# Minibinder variants against a DUF1573 domain-containing protein

The target is a DUF1573 domain-containing protein from Bacteroidota.

Target sequence: MKKILFFLLAVTFGFVAQAQNKAEIKFVTEEIDYGTIKQGADGLRVFEFKNTGKAPLVISGAASSCGCTVPSYPKDPIAPGATGKIEVKYDTQRVGAIAKTILVTSNATDTPSIALRIKGKVEANN

Starting binder: SKEMFVAQANTVFRIIMAVLELRPNDKKVREAAARLNKRIAAIILKVLDDDTALEEGERVLKETVIEILGPLN

Structure prediction before any mutation:
């Protein structure tokens, strides 16, 4: 009974939100491969996105569970049709596999959270 | 599955957004939403990194829905 009510409430709230101007976020790619890189190489990569909605897009966070991966995001609203960037800096002093997730949260109605992925490998200098 | 969990989490984010739109000037709702949004984001990251956290994640989502809708219980 409560599970059915919860599901019905979620559906109706989704319908009501869809009746208003909404922000939407579309990434050019949701995954970046560093390839095989040497220890200490440049760890900065950029995820580009567009606000494909009709309302200003506000990114509320970009987080990773590991301090080895430091994301940053634009703090100002992104106008409809405009583009933006999520910058990700990986600590390339860490030898071994790169396999990390960045969670981007926003007011985008269809995708309030999107997982971005980085992969690759850091080789030791010796 | 992780994909189904993320979809459920996004539904909970949308519920919180809807409650905020219904009560935009309610300080208690704003504070609860901020706390609950952070809780959901943290558990998504944990589940995405560790399959064994899936049961914890589902529990957190259920508890979050109960909390945001609590006056109705």
């Amino acid at each position: 009974m409560k599970k059915i009510l919860f599901f019905l409430l979620a559906v109706t709230f989704g319908f009501v939100a869809q009746a208003q101007n909404k922000a939407e976020i579309k990434f050019v790619t949701e995954e970046i491969d560093y390839g095989t890189i040497k220890q200490g190489a440049d760890g900065l990569r950029v995820f580009e996105f567009k606000n494909t909605g009709k309302a200003p897009l506000v990114i509320s966070g970009a987080a990773s569970s590991c301090g080895c991966t430091v994301p940053s995001y634009p703090k100002d609203p992104i106008a409809p049709g405009a583009t933006g960037k999520i910058e990700v800096k990986y600590d390339t002093q860490r030898v071994g596999a790169i396999a990390k997730t960045i969670l981007v949260t926003s007011n985008a109605t269809d995708t309030p959270s999107i997982a971005l992925r980085i992969k690759g490998k850091v080789e030791a200098n010796n | 599955s992780k994909e189904m969990f993320v979809a459920q989490a996004n539904t909970v984010f949308r519920i919180i957004m809807a409650v905020l739109e219904l009560r935009p000037n309610d300080k208690k709702v704003r504070e609860a939403a901020a706390r609950l949004n952070k809780r959901i984001a943290a558990i998504i990251l944990k589940v995405l990194d560790d399959d064994t956290a899936l049961e914890e994640g589902e529990r957190v989502l259920k508890e979050t829905v109960i909390e945001i809708l609590g006056p109705l219980n």

All structures and binding outcomes here are computed predictions, with no affinity measurements behind them.

## 1. Glutamate 21 to histidine

Mutating the binder's glutamate 21 to histidine puts it far behind the starting baseline in the prediction. Glu21, in helix 1, has no lasting contact with the target, yet the mutant cannot be placed with confidence. The contacts do not explain the loss.

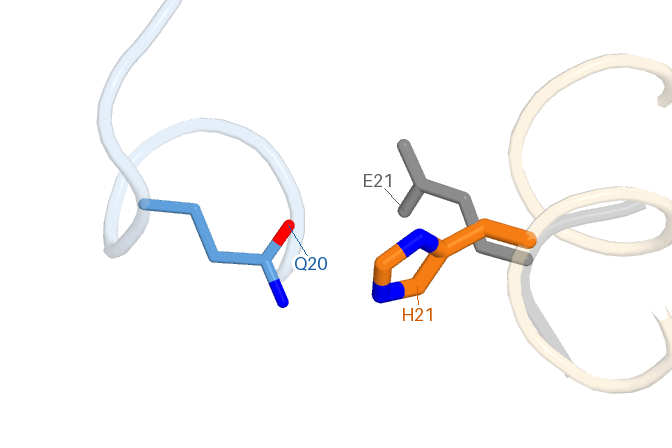
Glutamate 21 to histidine, overlaid on the baseline pose near target Gln20, with the old side chain gray, the new one orange and the target blue. Dashes in these pictures mark polar contacts in a single prediction; a bond that most other predictions lack is treated as absent in the text.

## 2. Asparagine 10 to methionine

The asparagine 10 to methionine mutant is predicted to bind far worse. In helix 1, Asn10 rests on target Pro112 and hydrogen-bonds to both the backbone and side chain of target Ser113. Methionine lacks the amide for those bonds, which may be why no reliable complex emerges.

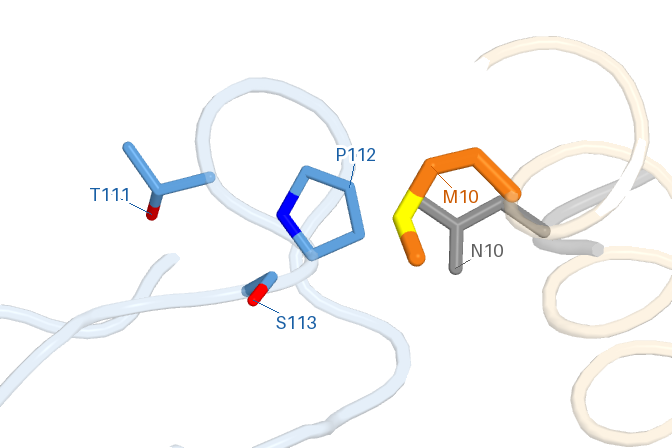
Asparagine 10 to methionine, with target Thr111, Pro112 and Ser113.

## 3. Leucine 45 to phenylalanine

Leucine 45 to phenylalanine comes out far behind in the prediction. Leu45, in helix 2, lies against target Ala63, Ser64, Ser65 and Leu103, whereas the mutant has no well-defined binding mode. A rigid aromatic ring is probably too bulky for this patch.

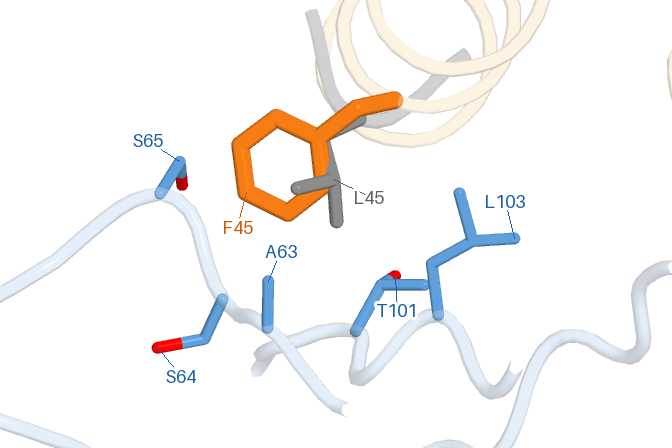
Leucine 45 to phenylalanine, with target Ala63, Ser64, Ser65, Thr101 and Leu103.

## 4. Aspartate 49 to methionine

Changing aspartate 49 to methionine makes predicted binding much worse. Asp49, in helix 2, hydrogen-bonds to target Ser65, and without it the binder's placement is uncertain. A largely nonpolar side chain is likely a poor partner for the serine hydroxyl.

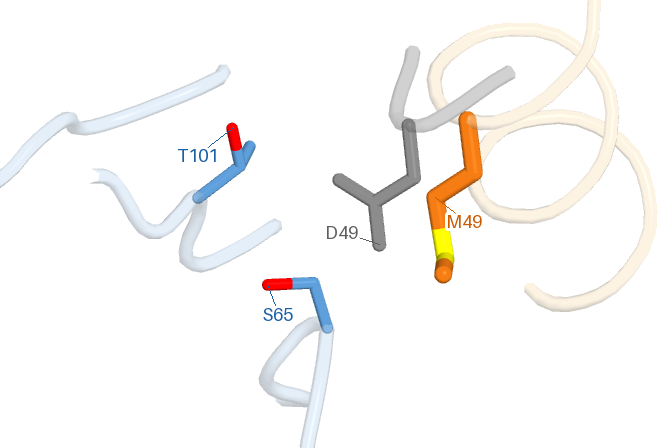
Aspartate 49 to methionine, with target Ser65 and Thr101.

## 5. Alanine 18 to serine

The alanine 18 to serine mutant is predicted to bind worse. Ala18 makes no consistent target contact, and the mutant lacks a dependable pose. Serine favors helices less than alanine and might unsettle helix 1, but the contacts offer no explanation.

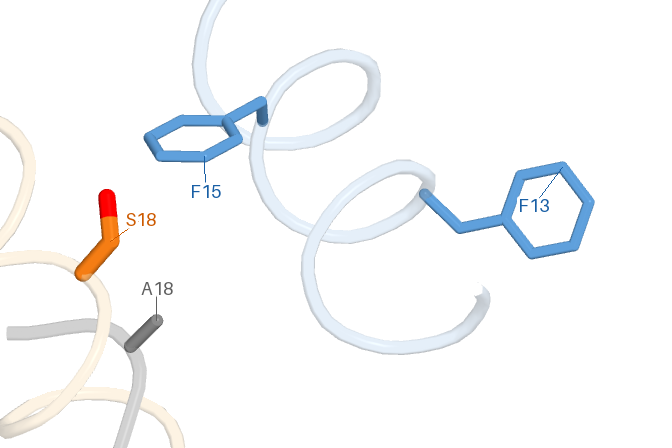
Alanine 18 to serine, with target Phe13 and Phe15.

## 6. Phenylalanine 13 to tryptophan

With phenylalanine 13 to tryptophan, the binder falls far behind in the prediction. Its Phe13, in helix 1, sits against target Pro112 and Ser113. The mutant finds no convincing position on the target, suggesting that the larger ring does not fit there.

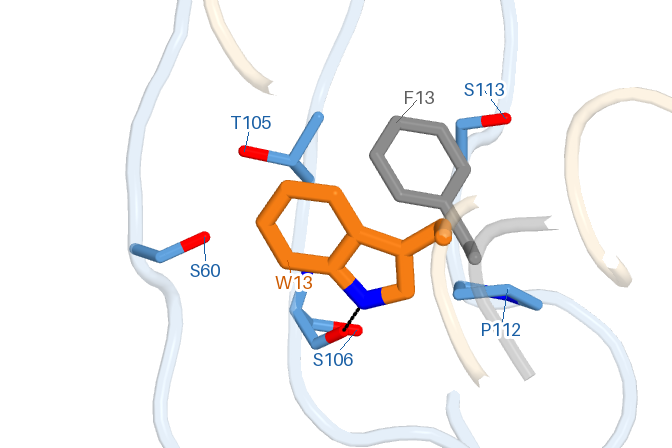
Phenylalanine 13 to tryptophan, with target Ser60, Thr105, Ser106, Pro112 and Ser113.

## 7. Methionine 17 to arginine

Methionine 17 to arginine comes out ahead in the prediction and becomes the baseline. Met17, in helix 1, touches target Pro112. Arg17 instead lies against target Asn107 and hydrogen-bonds to the backbone of Ala108 in the same loop. A long hydrogen-bond donor plausibly suits the loop's exposed carbonyls.

Other changes may contribute. Binder Leu48 gains packing against target Thr101 and binder Asp49 gains a hydrogen bond to it, while binder Arg14 loses its bond to the backbone of target Thr109.

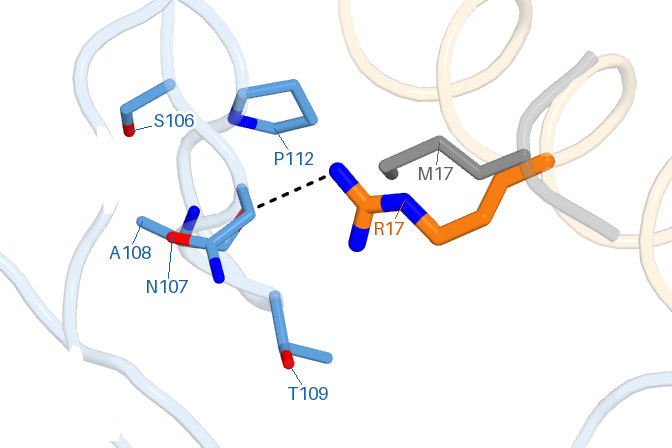
Methionine 17 to arginine, with target Ser106, Asn107, Ala108, Thr109 and Pro112.

## 8. Leucine 45 to valine

Leucine 45 to valine is predicted to bind about as well as the baseline, and is not kept. Val45 retains target Ala63, Ser64 and Leu103 and trades Thr101 for Ser65. Binder Arg14 picks up target Pro112, and binder Asp49 adds contact with target Lys100 and a bond to the Thr101 backbone. A smaller aliphatic side chain appears sufficient here.

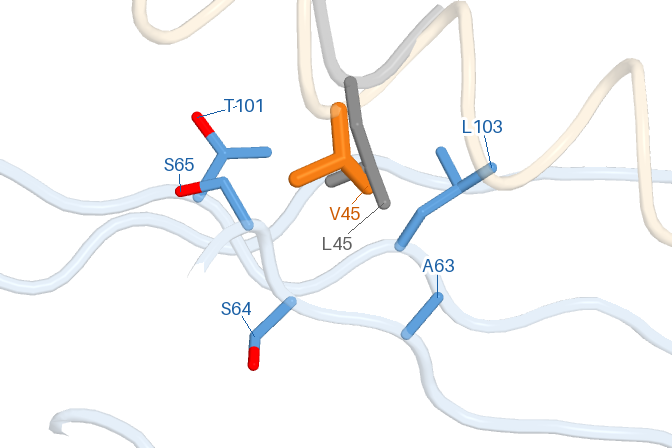
Leucine 45 to valine, with target Ala63, Ser64, Ser65, Thr101 and Leu103.

## 9. Alanine 41 to isoleucine

The alanine 41 to isoleucine mutant is predicted to bind better, so Ile41 joins Arg17 in the baseline. Ala41, in helix 2, only grazes target Leu103, while isoleucine packs against both Leu103 and Thr105 on that strand. The added nonpolar surface probably fills space that alanine leaves open. The binder also shifts, and its Arg14 gains contact with target Pro112.

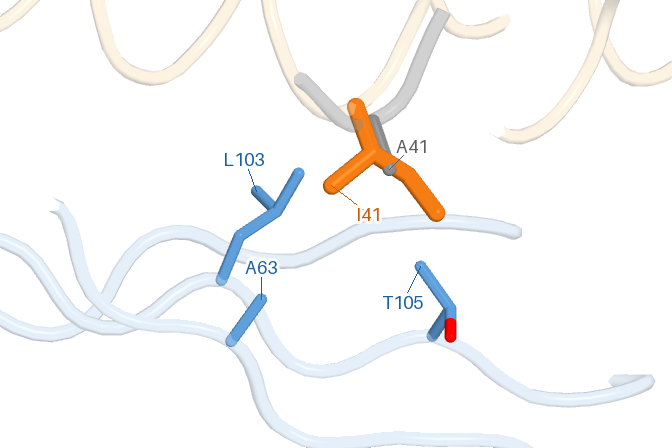
Alanine 41 to isoleucine, with target Ala63, Leu103 and Thr105.

## 10. Aspartate 51 to glutamate

Aspartate 51 to glutamate comes out roughly level in the prediction and is not carried forward. Neither side chain at this binder loop position holds a target contact, and the charge is unchanged. The pose moves and binder Arg17 loses its packing against target Asn107, at no evident cost.

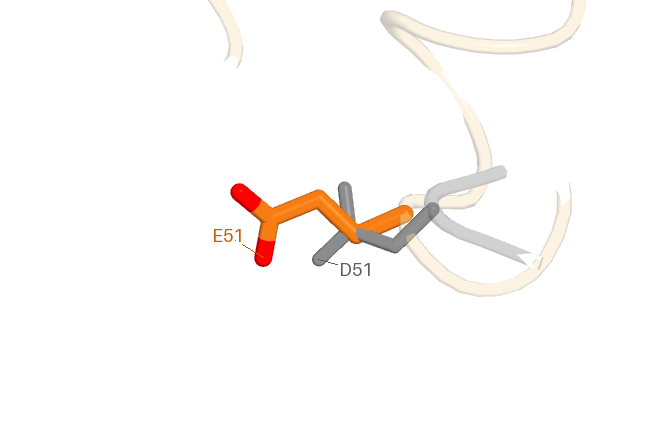
Aspartate 51 to glutamate, with no target residue near enough to draw.

## 11. Alanine 53 to threonine

Mutating alanine 53 to threonine moves the binder ahead in the prediction, and Thr53 enters the baseline. This loop residue has no persistent target contact before or after. Nearby, the backbone of binder Leu48 gains a hydrogen bond to target Arg117, and binder Asp49 gains one to the backbone of target Thr101. The benefit may be indirect, through the way the loop positions the end of helix 2.

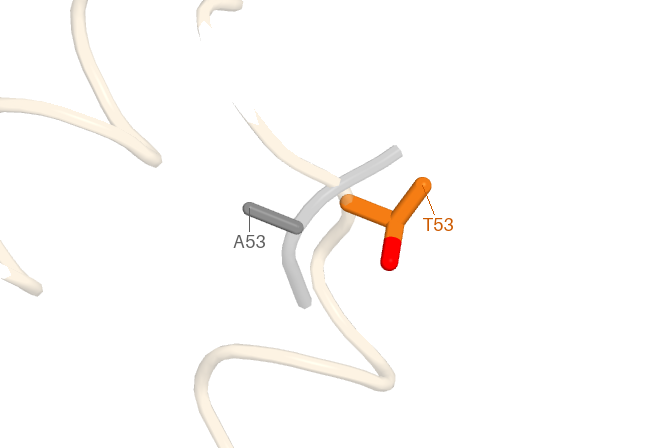
Alanine 53 to threonine, with no target residue near enough to draw.

## 12. Leucine 45 to serine

Predicted binding is far worse for leucine 45 to serine. The baseline's Leu45 covers target Ala63, Ser64, Ser65, Thr101 and Leu103, but the mutant cannot be reliably positioned. Serine is probably too small and polar to replace that packing.

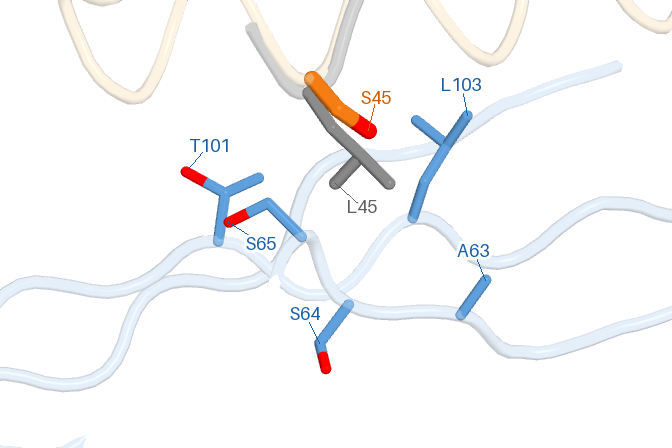
Leucine 45 to serine, with target Ala63, Ser64, Ser65, Thr101 and Leu103.

## 13. Leucine 45 to isoleucine

Leucine 45 to isoleucine is about even with the baseline in the prediction, so leucine stays. Ile45 reaches the same target residues except Thr101. Together with the valine, phenylalanine and serine mutants, this suggests that the patch needs a medium-sized aliphatic side chain but tolerates different branching.

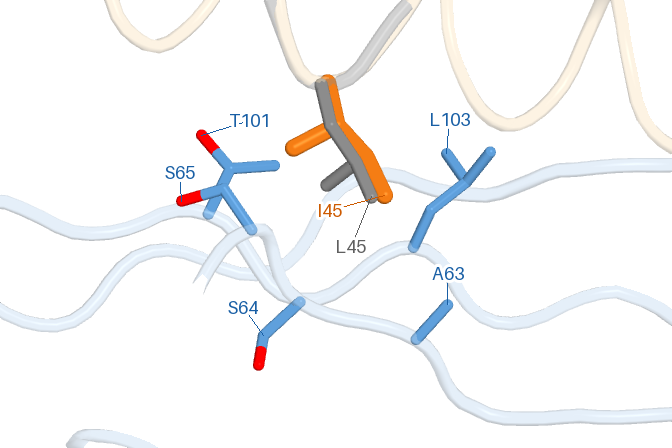
Leucine 45 to isoleucine, with target Ala63, Ser64, Ser65, Thr101 and Leu103.

## 14. Aspartate 49 to asparagine

The aspartate 49 to asparagine mutant lands far behind in the prediction. In the baseline, Asp49 hydrogen-bonds to target Ser65 and to the side chain and backbone of target Thr101. It also lies against target Lys100 and forms a salt bridge with target Arg117.

Asn49 merely brushes Ser65, and binder Leu48 loses its contacts with Thr101 and Arg117. A new bond from binder Arg17 to the backbone of target Asn107 does not compensate. Since asparagine is similar in size to aspartate but neutral, the charged carboxylate seems to be what matters.

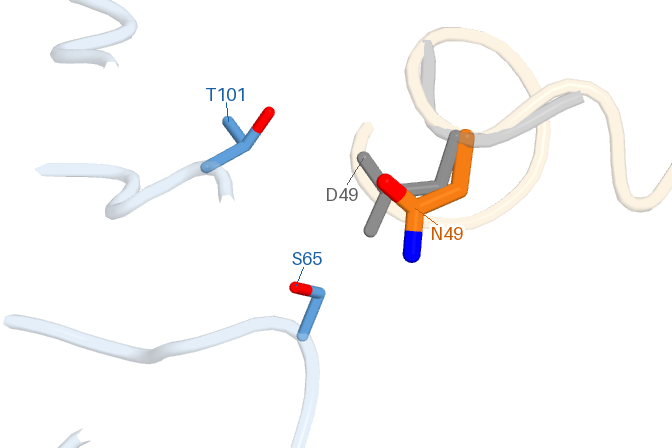
Aspartate 49 to asparagine, with the old binder overlaid on the new pose beside target Ser65 and Thr101.

## 15. Asparagine 10 to glutamine

Asparagine 10 to glutamine is predicted to bind much worse. Gln10 keeps the hydrogen bonds to target Ser113 and the contact with target Pro112, while its other packing moves from Thr111 to Ser113. These modest changes do not explain so large a loss. The longer side chain may have to strain to make the same bonds.

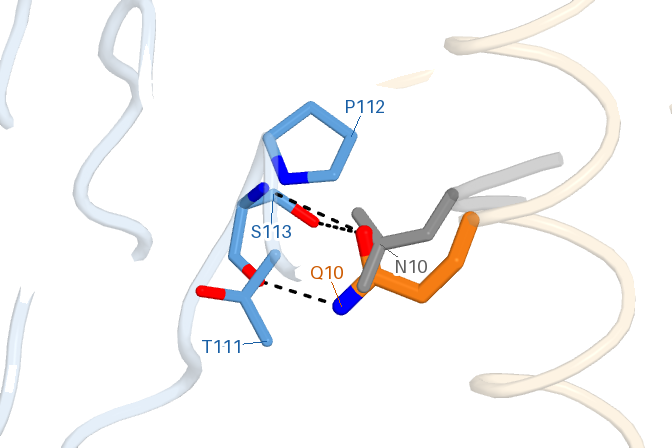
Asparagine 10 to glutamine, with target Thr111, Pro112 and Ser113.

## 16. Aspartate 49 to proline

Changing aspartate 49 to proline leaves the mutant far behind in the prediction. Pro49 keeps none of aspartate's target contacts, the pose shifts, and binder Leu48 lets go of target Thr101 and Arg117. As with methionine and asparagine, the missing carboxylate is a likely cause, and proline may also distort the end of helix 2.

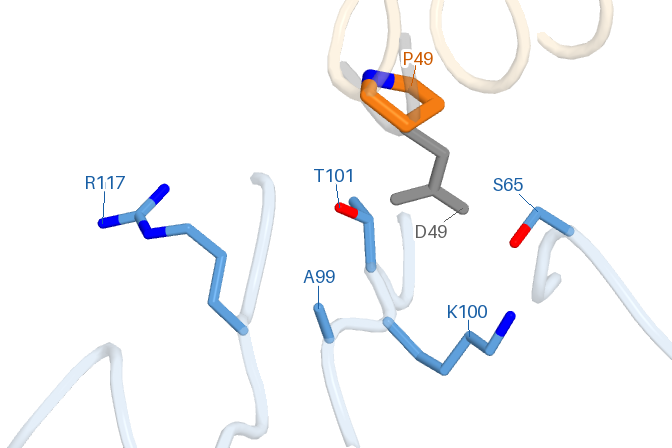
Aspartate 49 to proline, with target Ser65, Ala99, Lys100, Thr101 and Arg117.

## What the predictions favor

The best design in the series combines methionine 17 to arginine, alanine 41 to isoleucine and alanine 53 to threonine. It is predicted to bind far better than the start, and its interface is modelled with confidence.

Final binder: SKEMFVAQANTVFRIIRAVLELRPNDKKVREAAARLNKRIIAIILKVLDDDTTLEEGERVLKETVIEILGPLN

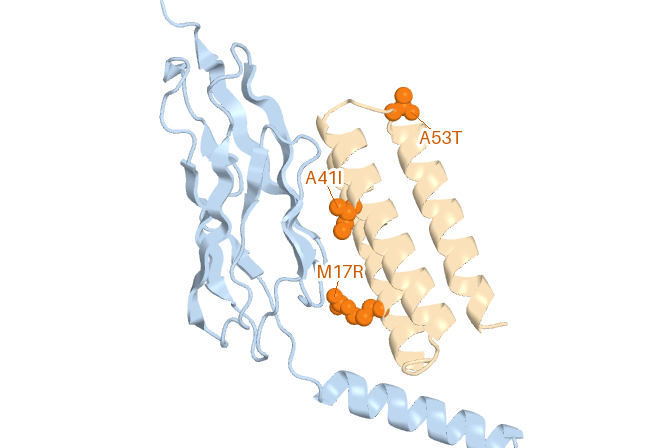
The final complex, with the target pale blue, the binder pale orange and the side chains that differ from the start as orange spheres.

Along the target's stretch from Asn107 to Ser113, the predictions favor hydrogen bonds to the backbone combined with packing around Pro112. Binder helix 1 supplies these through a short amide at position 10, a phenyl ring at 13 and arginines at 14 and 17.

Around target Leu103, they favor aliphatic side chains on binder helix 2: isoleucine over alanine at 41, and leucine, isoleucine or valine at 45. Binder Ile44 and Leu48 add packing, though neither is varied here. Position 49 is best served by aspartate, which engages target Ser65, Thr101 and Arg117. Threonine at binder position 53 appears to help indirectly.

In the binder, the predictions argue against removing the carboxylate at 49, lengthening the side chain at 10, enlarging the ring at 13, and placing phenylalanine or serine at 45. Histidine at 21 and serine at 18 are also disfavored, so a position without a stable target contact is not necessarily free to change.